Scientist: What surface of the target does this binder cover?

Colleague: A mostly helical face of a DUF1311 domain-containing protein from Bradyrhizobium australiense, plus residues near both ends of its chain. The binder is a nanobody. Structures and outcomes here are all computed, with no affinities measured.

Scientist: The target sequence is: MNRLYGKIVAKLKQTEDPDHDIEERKELLKRLVTSERAWIAYREAECSHASAAMLGGSGQGTMLAQCRLSMRADRVNNLFRFYKIRFPDIAKE

The starting nanobody, numbered sequentially rather than by an antibody scheme, is: QVQLAETGGGLVQPGGARTLSCAASESISSMNGIGWYRQAPGKPRELVAEIYSGGSTEYGDSLKGRFTISRDNAANTVNLQMNNLAPEDTALYYCNARRVRDDDVYLYWGQGTQVTVSS

A model of the two together, with the target as the first chain:
Amino acid sequence: MNRLYGKIVAKLKQTEDPDHDIEERKELLKRLVTSERAWIAYREAECSHASAAMLGGSGQGTMLAQCRLSMRADRVNNLFRFYKIRFPDIAKE
Amino acid sequence: QVQLAETGGGLVQPGGARTLSCAASESISSMNGIGWYRQAPGKPRELVAEIYSGGSTEYGDSLKGRFTISRDNAANTVNLQMNNLAPEDTALYYCNARRVRDDDVYLYWGQGTQVTVSS
């Protein structure tokens, strides 16, 4: 299974000698992990809120799953947007 | 398999204008991003313009203001209006689409259409 987030993490963990980018990559990785954790928390809260706000309660479970999938797809798209220049081979062709 | 077909290339005088069009074999509304890249001989491929599923756009740093990307959902095309063309804009222009699936990104490329700006 290829997951974009995991590929970005792997790229940021790579080191090359001599590489002034090592410290920059460590800081970026730290911020990426922090951002992902915050985003997951936001997604769960928002999808829980959105599913509870929907009329027609018999569909709430399906709506929750759809919300999670939609938000994850948007997140992956945004992560690609951020890293496509730095890692031009990050996406499958 | 998404197929992309570019049209509208050709020879243009400096200062001229041209519209490129990209037709897709699947609905462009199903793509997470679609747009244009270009590659001049001996240079790396670079972003020209991209329109995202939510409608926001992104342009290459040196191209903002002269080029406009738009999509036509009824025609299922993405169009690039290029104005005030200069010899530096000579390149092979590729349509590119992307789809997010299974937490990963898949890219699809057209064959490219040549735009040549000659004095």
């Amino acid at each position: 299974m290829n997951r974009l987030y995991g590929k970005i993490v792997a790229k940021l963990k790579q080191t090359e000698d001599p590489d002034h980018d090592i410290e920059e990559r460590k800081e970026l990785l730290k911020r990426l992990v922090t951002s992902e954790r915050a985003w997951i928390a936001y997604r769960e809260a928002e999808c829980s809120h959105a599913s509870a706000a929907m009329l027609g309660g018999s569909g709430q479970g399906t709506m929750l799953a759809q919300c999670r999938l939609s938000m994850r797809a948007d997140r992956v798209n945004n992560l690609f947007r951020f890293y496509k220049i730095r890692f031009p081979d990050i996406a499958k062709e | 398999q998404v197929q992309l077909a570019e049209t509208g290339g050709g020879l243009v005088q400096p200062g001229g204008a041209r519209t490129l069009s990209c037709a897709a074999s699947e609905s462009i509304s199903s793509m997470n991003g679609i747009g244009w890249y270009r590659q001049a001989p001996g240079k790396p491929r670079e972003l020209v313009a991209e329109i995202y599923s939510g409608g926001s756009t992104e342009y290459g740093d040196s191209l903002k203001g002269r080029f406009t990307i738009s999509r036509d959902n009824a025609a299922n095309t993405v169009n690039l209006q290029m104005n005030n063309l200069a010899p530096e804009d000579t390149a092979l222009y590729y349509c590119n689409a992307r789809r997010v699936r299974d937490d990963d990104v898949y890219l699809y490329w057209g064959q490219g259409t040549q735009v040549t700006v000659s004095s």

What does p.Tyr52Glu do in CDR2?

Colleague: It is predicted to bind more tightly and becomes the baseline. Tyr52 hydrogen-bonds to target Arg81 and Lys84 and rests against Arg81. Glutamate instead forms a salt bridge with Arg81 and a hydrogen bond to target Asn77, which loses its backbone hydrogen bond with binder Asn32. An acid plausibly suits this positive patch.

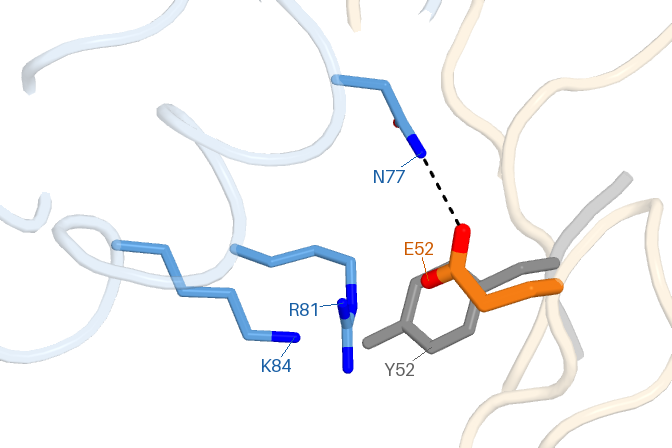
The p.Tyr52Glu swap, old side chain gray and new orange, with target Asn77, Arg81 and Lys84 in blue. The close-ups each come from a single predicted structure, whose polar contacts are dashed; the text counts only contacts that most of the models share.

Scientist: And p.Glu58Val, also in CDR2?

Colleague: That ranks lower. Glu58's salt bridge with target Lys84 disappears, and valine makes no lasting contact. Binder Tyr37 gains a hydrogen bond to Lys84, apparently too little to compensate.

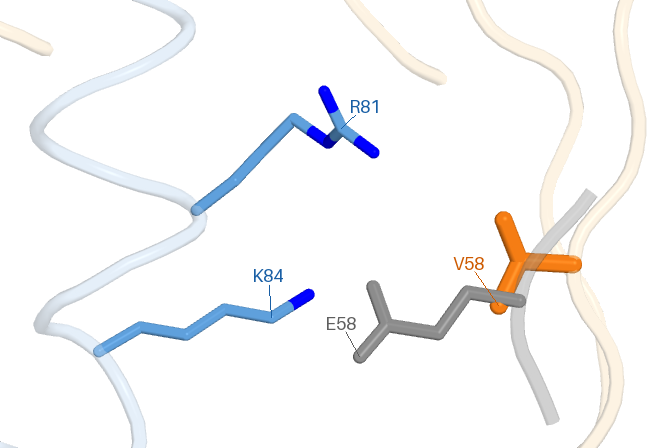
The p.Glu58Val swap with target Arg81 and Lys84.

Scientist: What about p.Asp102Tyr in CDR3?

Colleague: A predicted loss. Aspartate only grazes target Arg3, and tyrosine merely brushes Arg72 and Val76. Binder Asp103 trades packing on Arg72 for contacts with Arg3, so the ring may disturb the loop while adding little itself.

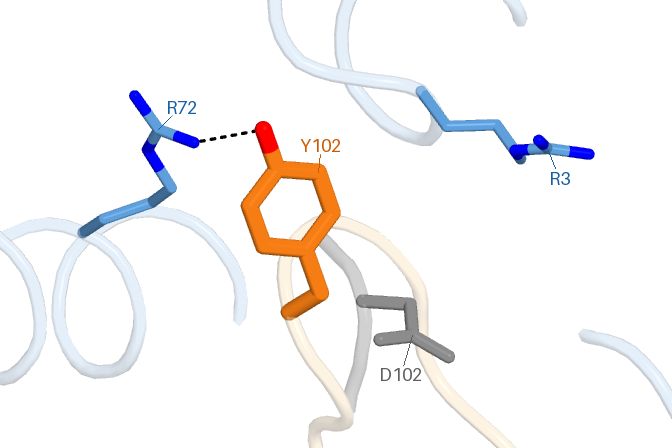
The p.Asp102Tyr swap with target Arg3 and Arg72.

Scientist: Suppose CDR3 takes p.Asp103Asn, p.Tyr106Ser and p.Leu107Tyr together.

Colleague: The variant ranks far lower, with no reliable binding pose. In the baseline, Asp103 pairs its backbone with target Arg3 and Leu4, and Tyr106 lies against target Lys92. Leu107 contacts target Phe80, Ala91 and Glu93 and pairs with Lys92's backbone. Both grips are altered at once, so no single swap can be blamed.

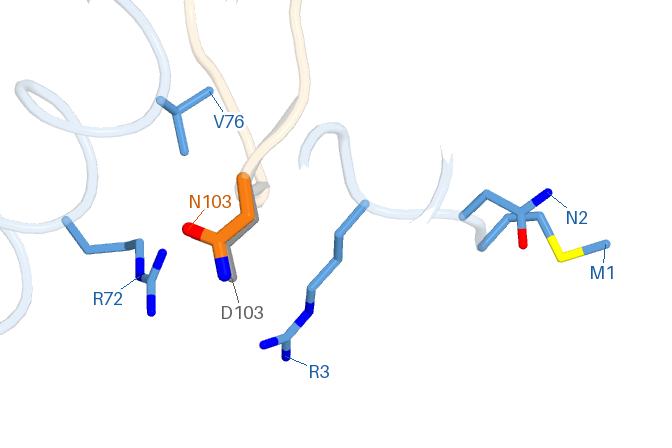
The p.Asp103Asn swap with target Asn2, Arg3 and Arg72.

Scientist: How about p.Asp102Asn, p.Tyr106Glu and p.Leu107Phe?

Colleague: A large predicted loss, and the binder's placement is uncertain. Asp102 makes little contact, so I suspect losing Tyr106's ring against target Lys92, or crowding Leu107's place beside target Phe80.

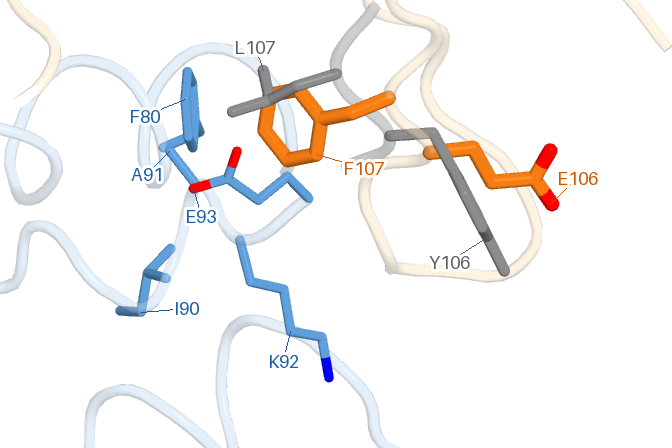
The p.Leu107Phe and p.Tyr106Glu swaps with target Phe80, Ala91, Lys92 and Glu93.

Scientist: What does p.Glu58Tyr give?

Colleague: Essentially the same rank, so Glu58 stays. The salt bridge to target Lys84 goes, but tyrosine leans on target Arg81, and binder Tyr37 again bonds to Lys84. Compared with valine, this suggests that reaching the target matters more here than charge itself.

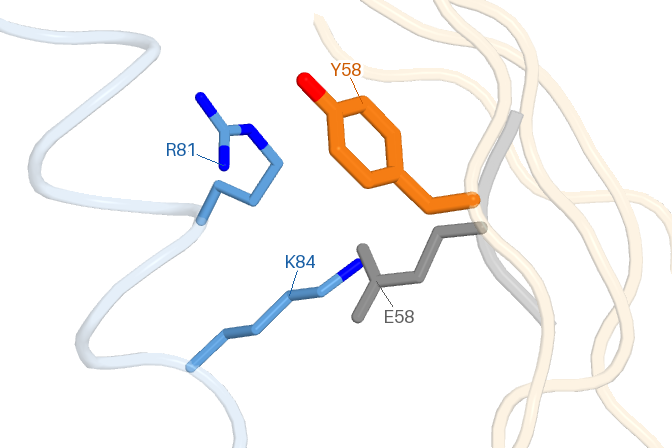
The p.Glu58Tyr swap with target Arg81 and Lys84.

Scientist: And p.Val100Gln in CDR3?

Colleague: It is predicted to bind much more weakly, and no dependable pose emerges. Val100 nestles against Ala73, Val76 and Asn77 on a target helix. Glutamine is longer and polar, probably a poor fit for that close, largely nonpolar spot.

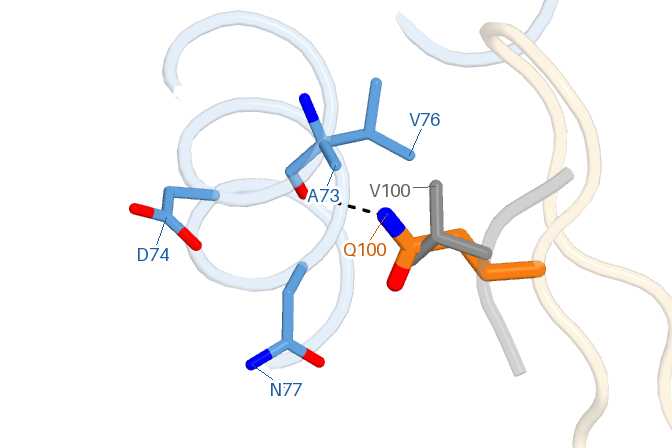
The p.Val100Gln swap with target Ala73, Val76 and Asn77.

Scientist: What if p.Glu50Tyr in CDR2 joins p.Val100Ile and p.Tyr106Gly?

Colleague: That ranks far lower, without a trustworthy pose. It removes the acid that pairs with target Lys84, enlarges the side chain against target Val76 and strips the ring from beside target Lys92. Any of these could contribute.

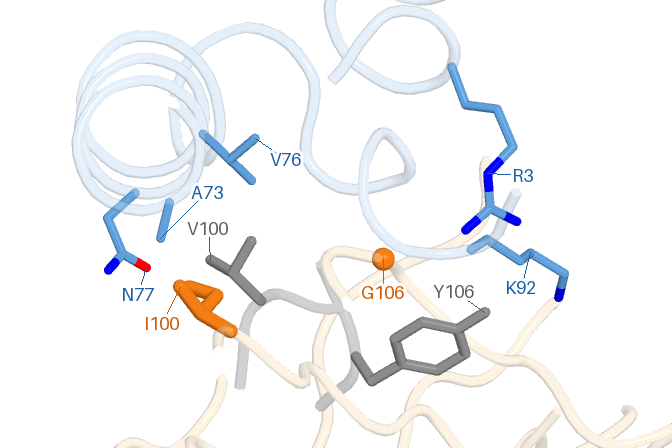
The p.Val100Ile and p.Tyr106Gly swaps with target Ala73, Val76, Asn77 and Lys92.

Scientist: What happens with p.Asp103Ser alone?

Colleague: The ranking holds level, and the baseline stands. Serine gives up aspartate's packing on target Arg72 but keeps the contact with Asn2 and the backbone hydrogen bonds to Arg3 and Leu4. This position seems to work mainly through its backbone.

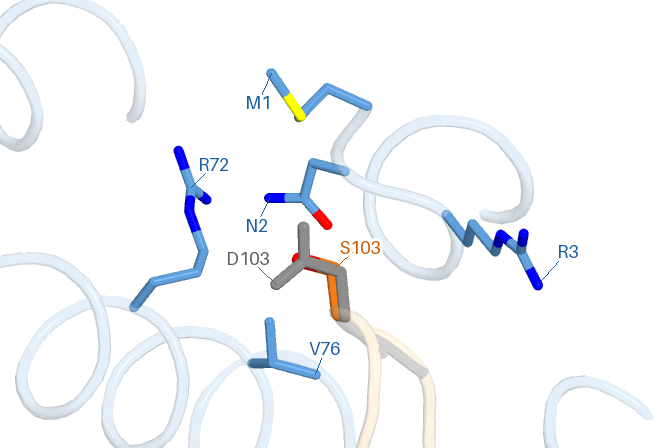
The p.Asp103Ser swap with target Asn2, Arg3 and Arg72.

Scientist: Take p.Glu52Asp, p.Asp103Pro and p.Tyr106Glu.

Colleague: The predicted loss is large, and the pose is unresolved. Proline has no backbone NH and restricts the loop, which could spoil pairing with target Arg3 and Leu4. But the shorter acid might also miss target Arg81, and Tyr106's ring is gone.

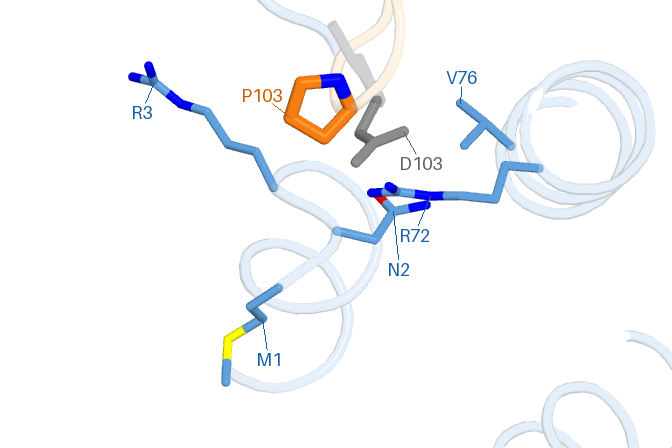
The p.Asp103Pro swap with target Asn2, Arg3 and Arg72.

Scientist: And p.Asn32Tyr in CDR1, with p.Glu52Tyr and p.Asp103Tyr?

Colleague: This variant ranks much lower and has no convincing pose. Asn32 only skims target Asn77, while Glu52 bonds to Asn77 and Arg81. Tyr52 is accommodated in the starting design, so bulk at 32 or 103 is the likelier problem.

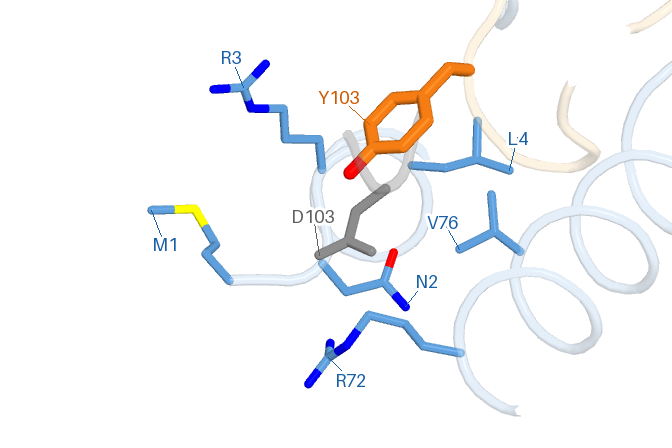
The p.Asp103Tyr swap, laid onto the baseline's pose, with target Asn2, Arg3, Leu4 and Arg72.

Scientist: What comes of p.Gly54Asp in CDR2, with p.Asp103Gly and p.Asp104Glu?

Colleague: A predicted gain, and all three enter the baseline. Position 54 has no stable contact before or after. Gly103 retains only the backbone bond to target Leu4. Glu104 keeps aspartate's packing on target Arg3 and salt bridge to Lys7, and also reaches Lys92, while binder Val105 now touches Leu4. A more flexible loop and longer acid may settle better, though their effects aren't separated.

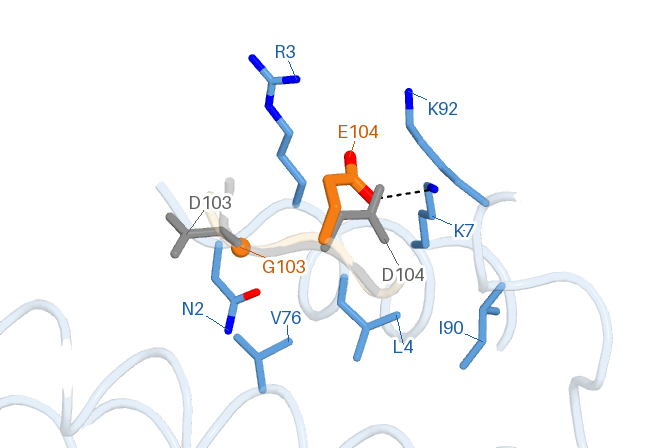
The p.Asp104Glu and p.Asp103Gly swaps with target Arg3, Leu4, Lys7 and Lys92.

Scientist: How does p.Glu52Tyr fare with p.Arg98Tyr and p.Leu107Arg in CDR3?

Colleague: The combination is predicted to bind more tightly and takes over as the baseline. Tyr98 keeps arginine's hydrogen bond to target Asn77 and packing on Phe80, without placing a positive charge near Arg81 and Lys84. Tyr52 gives up glutamate's bonds to Asn77 and Arg81, but lies against Arg81 and Lys84 and hydrogen-bonds to the latter. Arg107 keeps leucine's contacts except with target Glu93.

Elsewhere, binder Asp54 gains a salt bridge and Ser56 a hydrogen bond to Arg81, and framework Trp109 bonds to Glu93. Relieved repulsion is a plausible reason, but the credit belongs to the set.

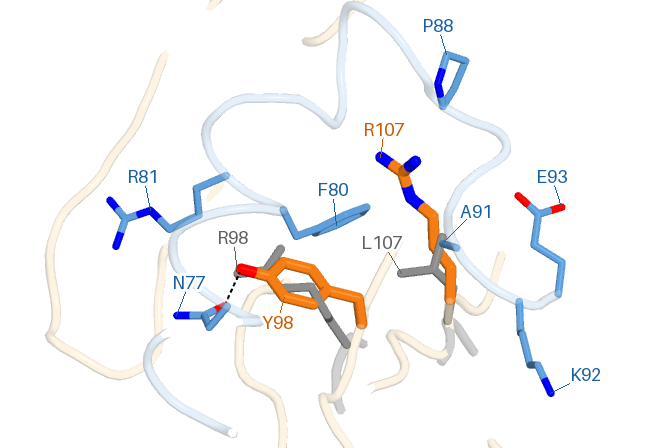
The p.Leu107Arg and p.Arg98Tyr swaps with target Asn77, Phe80, Arg81, Ala91 and Lys92.

Scientist: What about p.Glu104Gln?

Colleague: Predicted binding is about unchanged, so Glu104 remains. Glutamine still touches target Lys92 but loses the Lys7 salt bridge and Arg3 packing. Those contacts appear dispensable here.

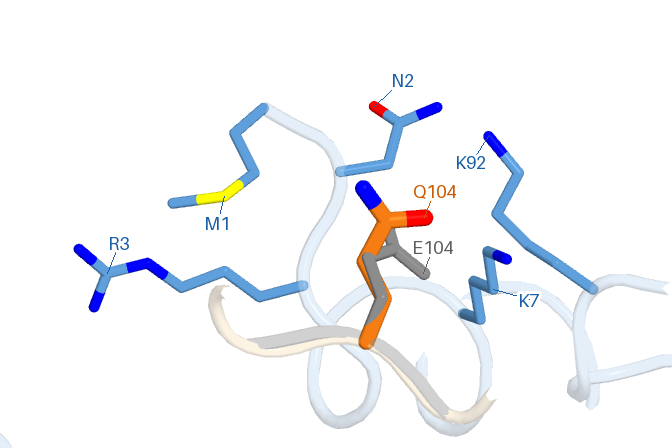
The p.Glu104Gln swap with target Arg3, Lys7 and Lys92.

Scientist: And p.Asp102Gly?

Colleague: It ranks about even and isn't carried forward. Aspartate brushes target Arg3 and Arg72, and glycine just Arg72, so this side chain seems to contribute little.

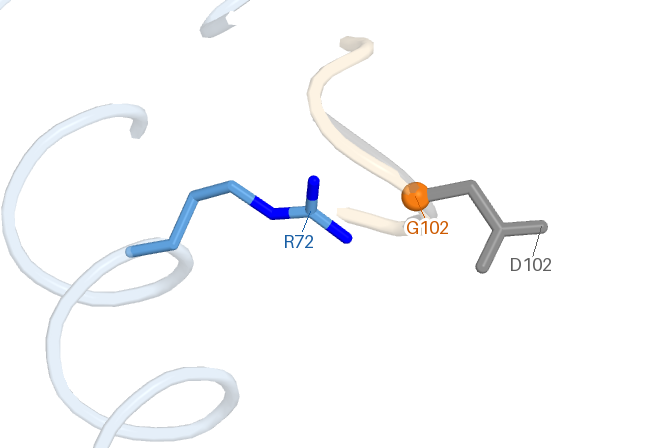
The p.Asp102Gly swap with target Arg72.

Scientist: Now combine p.Asp102Gly with p.Glu104Arg and p.Arg107Lys.

Colleague: That is predicted to bind far more weakly. Gly102 and Arg104 have no persistent target contacts. Lys107 still meets target Phe80 and Ala91, but the backbone bonds from binder 105 and 107 to target Lys92 vanish, as does Gly103's to Leu4. Since Gly102 alone is tolerated, I suspect repulsion between Arg104 and target Arg3, Lys7 and Lys92, though Lys107 may contribute.

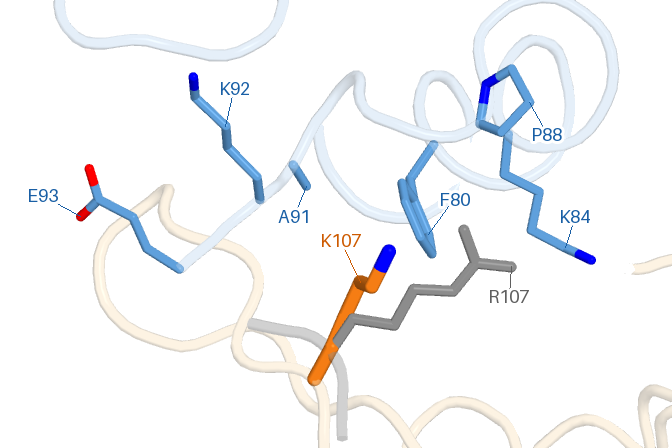
The p.Arg107Lys swap with target Phe80, Ala91 and Lys92.

Scientist: What does p.Tyr98Trp do?

Colleague: There is no clear predicted gain or loss, so Tyr98 stays. Tryptophan keeps the packing on target Asn77 and Phe80 and extends to Arg81. Tyrosine's hydrogen bond to Asn77 goes, but binder Asn32 supplies one, and Arg107 bonds to target Pro88's backbone. Either ring seems to fit.

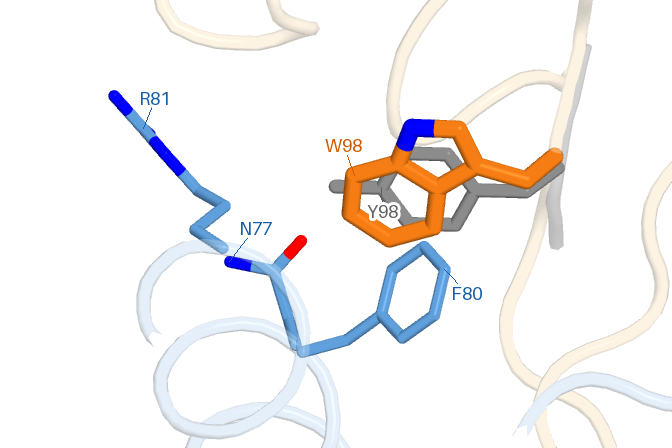
The p.Tyr98Trp swap with target Asn77, Phe80 and Arg81.

Scientist: And p.Tyr52Asp, p.Ser56Glu and p.Glu104Tyr?

Colleague: The variant ranks far lower, with no credible pose. It replaces Tyr52 and Ser56, which hold target Arg81 and Lys84, and puts a ring where Glu104 meets target Lys7. Clustering acids around binder Asp54 might be unfavorable, but the cause is unresolved.

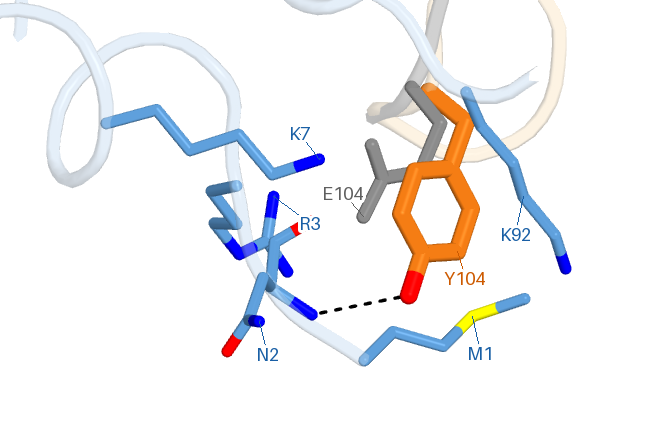
The p.Glu104Tyr swap with target Arg3, Lys7 and Lys92.

Scientist: Which design comes out best overall?

Colleague: The one carrying p.Gly54Asp, p.Arg98Tyr, p.Asp103Gly, p.Asp104Glu and p.Leu107Arg, with position 52 back to tyrosine. It ranks far higher than the start, and its interface is confidently predicted.

Its sequence is: QVQLAETGGGLVQPGGARTLSCAASESISSMNGIGWYRQAPGKPRELVAEIYSDGSTEYGDSLKGRFTISRDNAANTVNLQMNNLAPEDTALYYCNAYRVRDGEVYRYWGQGTQVTVSS

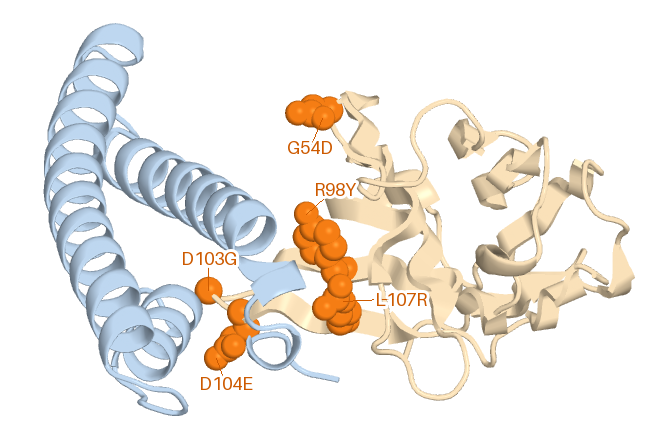
The final complex, target pale blue and binder pale orange, with side chains that differ from the start as orange spheres.

Scientist: So what does this target want from a binder?

Colleague: The predictions favor surrounding target Arg81 and Lys84 with acids and hydrogen-bonding groups: binder Glu50, Asp54, Ser56, and glutamate or tyrosine at 58. Whether glutamate or tyrosine suits 52 seems to depend on its neighbors. Along the helix, they favor an uncharged aromatic at 98 against target Asn77 and Phe80, and compact, nonpolar Val100 against Ala73 and Val76.

They also favor CDR3 backbone pairing with target Leu4 and Lys92, with a small residue at 103, glutamate or glutamine at 104, and Val105 and the hydrocarbon stretch of Arg107 covering target Phe80 and Ala91. Tyr106 looks worth keeping, though it is never changed alone.

The predictions argue against valine at 58, glutamine at 100 and tyrosine at 102. Less certainly, because these appear only in combinations, they disfavor proline or a large ring at 103 and positive charge at 104.